A small binder faces a mixed surface on the 4-fold beta flower domain-containing protein from Chloroflexota. Methionines and tyrosines offer greasy patches to bury, while nearby charged side chains and exposed loop backbone need polar partners or water.

Target sequence: MRGLIDRKGEQIGYFVGDKLYTMDGEYTGRLEGEYIVNLAGERVWRVVGQGVYSLDQSETIGYISGAPLEHDD

Starting binder: HKTKRQIAKEVVEKNREDIERIGRVLGLSEEDIKYFKVGFAHMLVRSPDAAERFVNNLDIPEKDKETLRKIVEEYRRAVQ

The predicted pose of the binder on its target:
């Protein structure tokens, strides 16, 4: 699963293919073209390369990584 | 003693053939199958309960969900 990482470097979701899951394991959205859409199909964020932005691109939400962040417990 | 991270890696590696097969059932590329394995290990370490919910929410046959649930339980037992 690829990770969705926020501006603070915290992982906030997982991608399985084009589907986005919360850290609690709930399906919450998907990639559609250059956008992340919610379950109603409404655009919520824009994706440019690995970067994830607000729809008007005024704010950086985070980025999509190749792998989720790991912790050594 | 092994860390949770090391235990999760070992459990995922022990079960790699089943996990990779399920990645193909999901239609993932070979590259994304590698990320699926790493991500599943990460999810196990952070919260086995979240991993189980994730498994329950995958769009895969029930038999494949059962396979992944057994892997979650294997991890739970190993970290006790």
């Amino acid at each position: 699963m690829r990770g969705l990482i926020d501006r603070k470097g915290e992982q906030i979701g997982y991608f399985v293919g084009d589907k986005l899951y919360t850290m609690d394991g709930e399906y919450t959205g998907r990639l559609e073209g250059e956008y992340i859409v919610n379950l109603a199909g409404e655009r919520v964020w824009r994706v440019v390369g690995q970067g994830v932005y607000s729809l008007d691109q005024s704010e950086t939400i985070g980025y999509i990584s190749g792998a989720p962040l790991e912790h050594d417990d | 003693h092994k860390t949770k991270r090391q235990i999760a890696k070992e459990v995922v590696e022990k079960n790699r053939e089943d996990i990779e097969r399920i990645g193909r059932v999901l239609g993932l590329s070979e590259e994304d199958i590698k990320y699926f394995k790493v991500g599943f290990a990460h999810m196990l370490v952070r919260s086995p309960d979240a991993a189980e919910r994730f498994v329950n929410n995958l769009d895969i046959p029930e038999k494949d969900k059962e396979t992944l649930r057994k892997i979650v339980e294997e991890y739970r037992r190993a970290v006790q």

Every structure and binding outcome here is computed rather than measured. Each design makes two swaps in the binder and is compared with the working design, the best so far, initially the starting binder.

## Design 1

What do L26W and A50Q do, where L26 grazes target V16 and A50 rests on target D24? The design ranks worse. W26 reaches target Y14 and V16, and Q50 hydrogen-bonds to the backbone of target Q11. However, the binder shifts and loses its salt bridges to target R2, which may outweigh the gains.

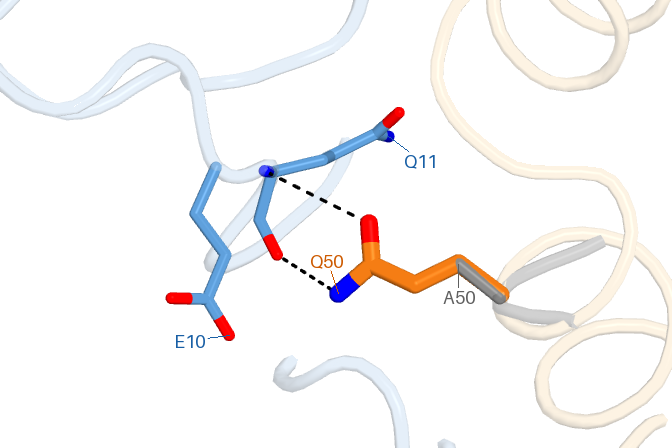
A50Q near target E10 and Q11, with the old binder overlaid on the new pose (old side chain gray, new orange, target blue). Dashes in these pictures mark polar contacts in a single prediction; the text counts only contacts that most of the models share.

## Design 2

F36 touches target M1, and F54 covers target M1, V16, Y21 and G25: what follows from F36N with F54M? Predicted binding is far weaker, with no reliable docking arrangement. Removing two rings together may strip too much nonpolar surface from around target M1.

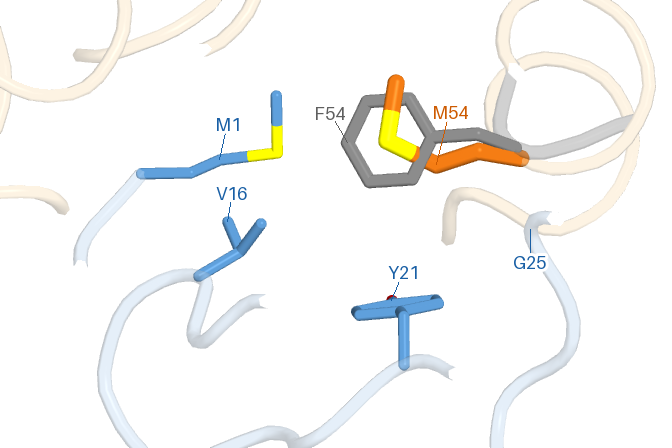
F54M overlaid on the earlier pose, with target M1, V16, Y21 and G25.

## Design 3

How does Y35W with M43L fare? Y35 pairs backbones with target M1 and lies against it and target R2, G66 and A67, while M43 contacts target M1 and Y14. The design underperforms badly in silico. Its placement is uncertain, perhaps because a larger ring and a branched chain fit poorly around target M1.

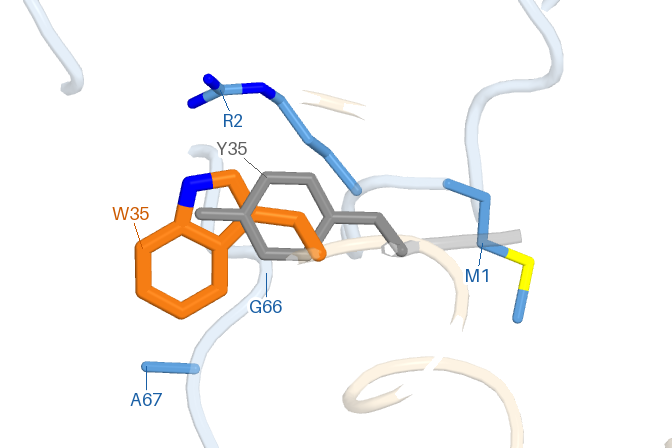
Y35W beside target M1, R2, G66 and A67.

## Design 4

What about G39M and M43S? G39 skims target M1, Y14 and P68, one helical turn from M43 and its contacts with the first two. Predicted affinity falls sharply, and no dependable pose emerges. Methionine may crowd position 39, while serine probably leaves a gap at 43.

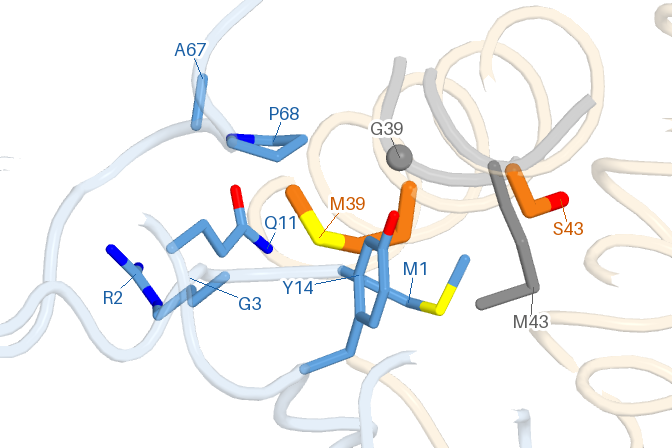
G39M and M43S overlaid on the earlier pose, near target M1, Y14 and P68.

## Design 5

H42 hydrogen-bonds to target Y14 and the backbone of target L69, and N57 to the backbone of target G25: what happens with H42Y and N57Y? The pair is expected to hurt. Y42 meets target M23 and L69, and Y57 meets target Y21, E26 and Y27. This packing apparently cannot repay the lost hydrogen bonds, including Y35's to target M1.

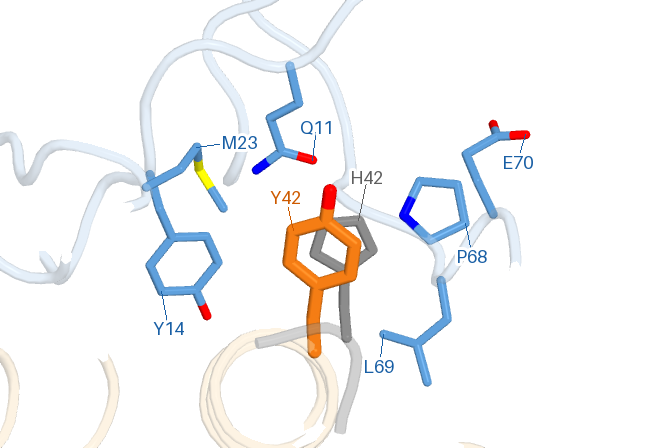
H42Y among target Y14, M23, P68, L69 and E70.

## Design 6

How do F36V and G39L play out, where F36 leans on target M1 and G39 brushes target M1, Y14 and P68? The design ranks far worse and has no trustworthy pose. Bulk at 39 is again a suspect, though the smaller valine could contribute.

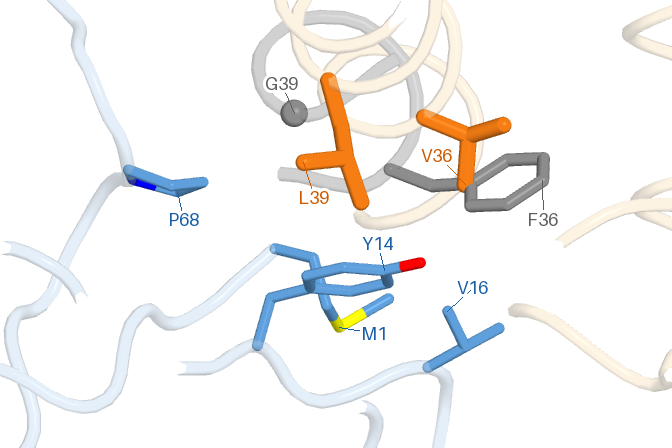
F36V and G39L near target M1, Y14, V16 and P68.

## Design 7

L26 only grazes target V16, while Y35 lies along target M1, R2, G66 and A67: what comes of L26N with Y35F? Predicted binding is weaker. F35 keeps those contacts and adds target P68, but N26 finds no lasting partner. D32 also loses its salt bridge to target R2, a plausible cost.

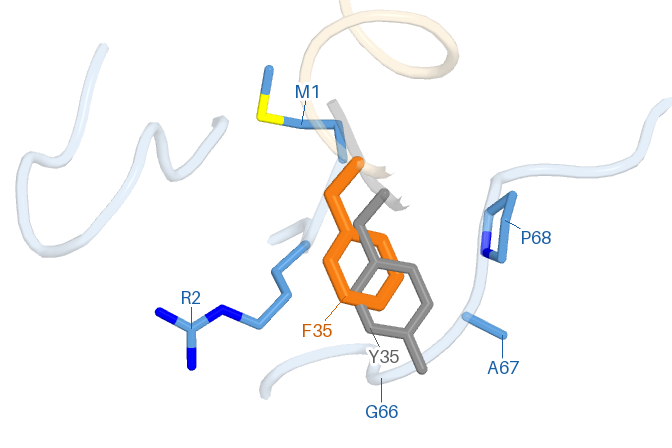
Y35F with target M1, R2, G66, A67 and P68.

## Design 8

What do K37M and V38E bring, given that K37 has no stable target contact and V38 just reaches target A67 and P68? This design outperforms the start in silico and becomes the working design. M37 stays off the target, E38 grazes target A67, and F36 loosens from target M1. These contacts do not explain the gain.

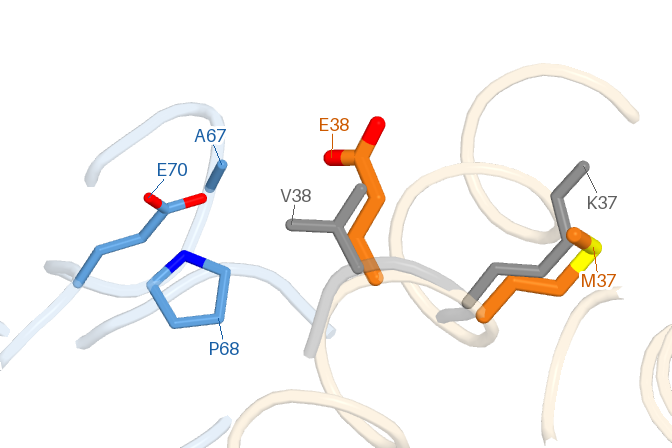
K37M and V38E near target A67, P68 and E70.

## Design 9

R5 now forms salt bridges with target E70 and D72, and Y35 still pairs backbones with target M1: how do R5L and Y35N fare? Predicted affinity drops steeply, leaving the pose unresolved. Leucine cannot pair with acids, and asparagine probably covers too little of the surface beneath the old ring.

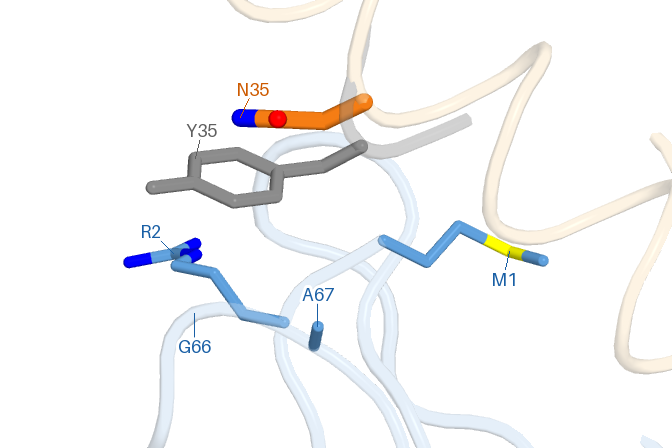
Y35N beside target M1, R2, G66 and A67.

## Design 10

What happens with I19F and F54L, where I19 has no regular target partner and F54 covers target M1, V16, Y21 and G25? Predicted binding is stronger, so both swaps join the working design. F19 stays off the interface, and L54 keeps all but target V16. Binder L58 settles onto target V16 and Y21, although R5's salt bridges disappear. The smaller leucine may let its neighbours approach, but F19 could also matter.

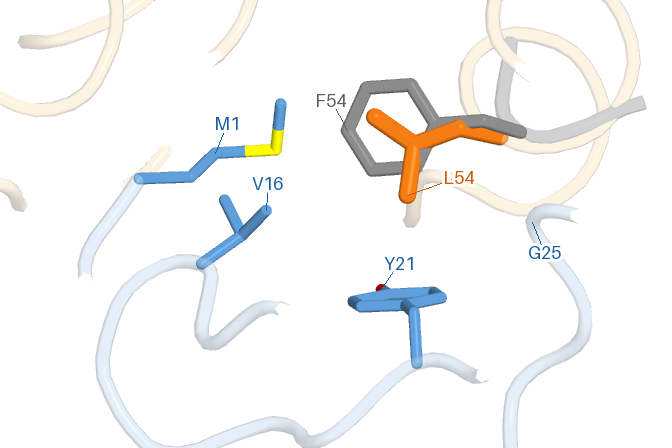
F54L against target M1, V16, Y21 and G25.

## Design 11

R5 now only skims the target's acidic tail, while L58 sits on target V16 and Y21: what do R5K and L58A do? The design ranks worse. K5 gains a salt bridge to target E70, but A58 scarcely reaches target Y21. Lost nonpolar packing probably outweighs the charge pair.

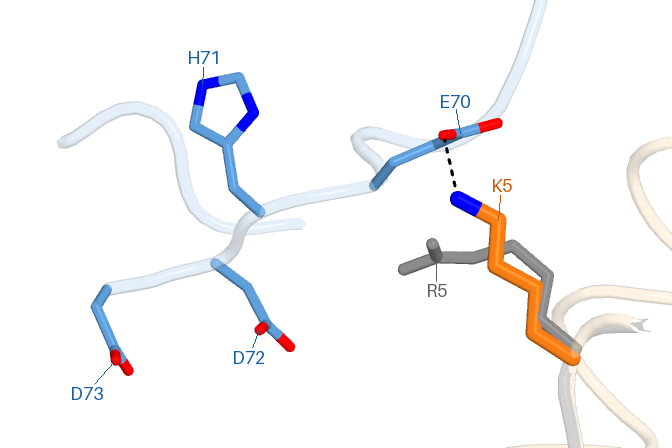
R5K near target E70, H71, D72 and D73.

## Design 12

How does Y35W with H42M compare? Y35 rests on target M1, R2 and G66, and H42 hydrogen-bonds to target Y14 and L69. The design underperforms in silico. W35 keeps the backbone bond to target M1 but packs only against target G66, and M42 loses steady contact. Methionine's inability to replace histidine's hydrogen bonds is one likely cost.

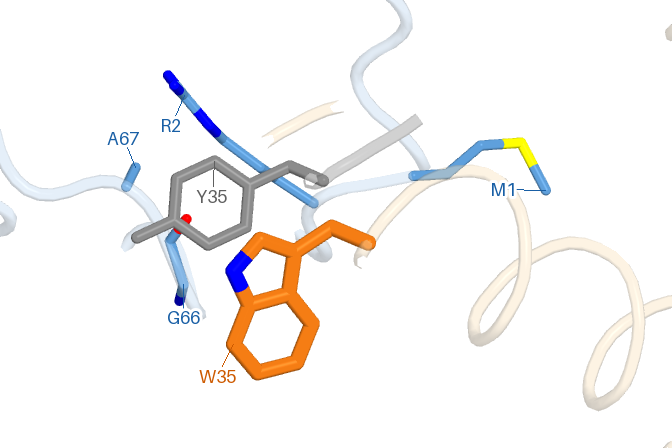
Y35W with target M1, R2, G66 and A67.

## Design 13

F36 now brushes target M1 and V16, and E38 lies on target P68: what follows from F36L and E38L? The ranking is essentially unchanged, and the working design stays. L36 grazes target M1 and L38 grazes target P68, suggesting that neither the ring nor the charge is essential here.

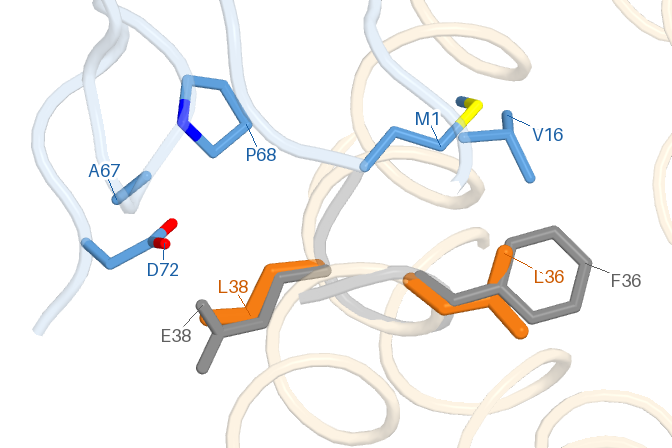
F36L and E38L near target M1, V16, A67 and P68.

## Design 14

What about T3S and G39A, where T3 has no lasting target contact and G39 skims target M1, Y14 and P68? Predicted affinity falls. S3 stays free, and A39 presses on target M1 and Y14. Meanwhile M43 and L54 lose contact with target M1, and Y35 loses its backbone bond. Even a methyl group may wedge the surfaces apart.

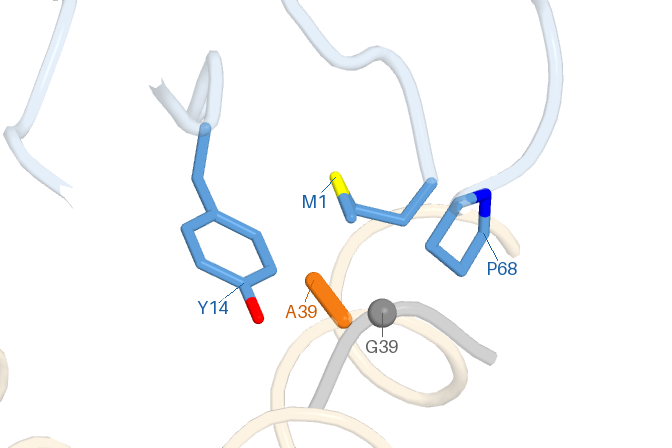
G39A beside target M1, Y14 and P68.

## Design 15

T3 remains unengaged and L26 now rests on target V16: how do T3Y and L26F fare? The design ranks far worse. Y3 finds no stable partner and F26 still meets target V16, so the contacts leave this large drop unexplained.

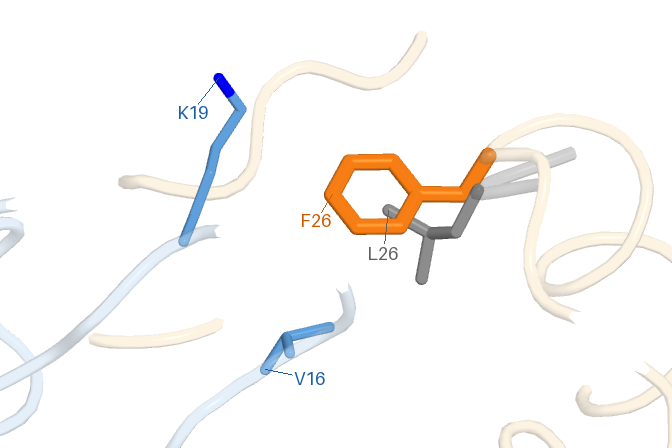
L26F near target V16 and K19.

## Design 16

What do E38M and L54Q do, with E38 on target P68 and L54 on target M1, Y21 and G25? They are expected to hurt greatly, and no credible pose results. Since position 38 tolerates leucine in design 13, the likelier cause is a polar amide in the greasy patch at 54.

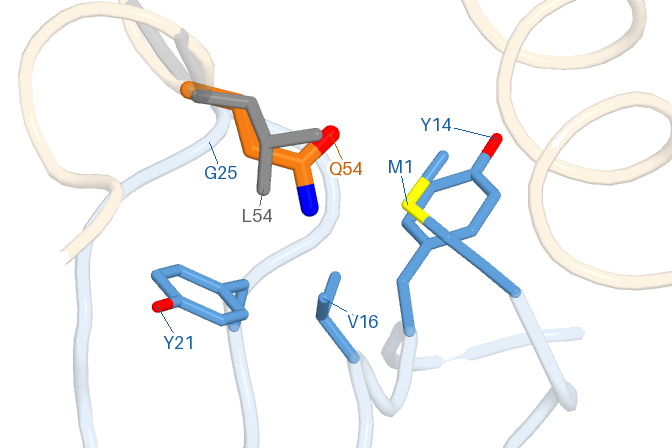
L54Q overlaid on the earlier pose, with target M1, Y14, V16, Y21 and G25.

## Design 17

D32 forms a salt bridge with target R2, and R46 hydrogen-bonds to the backbone of target M23: what comes of D32Q and R46Q? Predicted binding is weaker. Q32 merely brushes target G17, and Q46 touches target M23 without the hydrogen bond. D59 also loses its salt bridge to target K19. These missing polar links probably account for the decline.

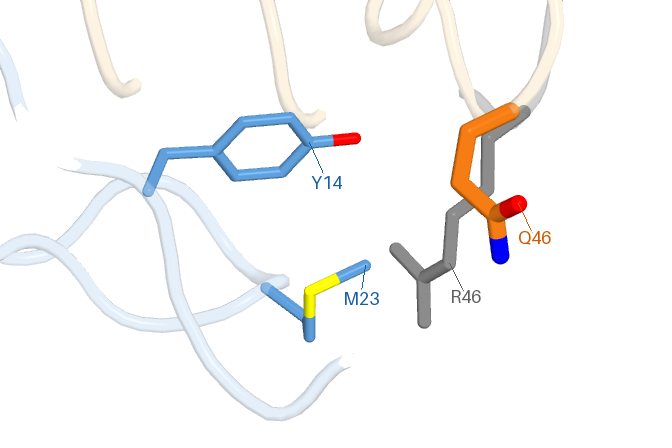
R46Q beside target Y14 and M23.

## What the predictions favor

Design 10 is the overall best, carrying I19F, K37M, V38E and F54L. It ranks far better than the start and has a confidently modelled interface.

Final binder: HKTKRQIAKEVVEKNREDFERIGRVLGLSEEDIKYFMEGFAHMLVRSPDAAERLVNNLDIPEKDKETLRKIVEEYRRAVQ

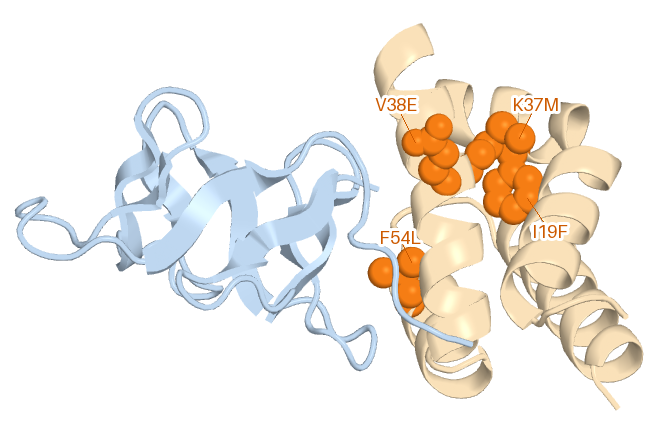
The final complex, with the target pale blue, the binder pale orange and side chains that differ from the start as orange spheres.

Because swaps come in pairs, single-position preferences are inferences. The predictions favor a close nonpolar fit around target M1, Y14, V16 and Y21, supplied by binder Y35, M43, L54 and L58, with glycine leaving room at 39. Around that core they favor polar partners: H42 for target Y14 and L69, E31 and D32 for target R2, D59 for target K19, and R46, R53 and N57 for the backbone of target M23 to G25.

Leucine appears acceptable at binder positions 36 and 38. The changes to avoid are added bulk at 39, polar side chains at 54, trimming L58, replacing L26, Y35 or M43, and trading hydrogen bonds or the salt bridges to target R2 for extra packing.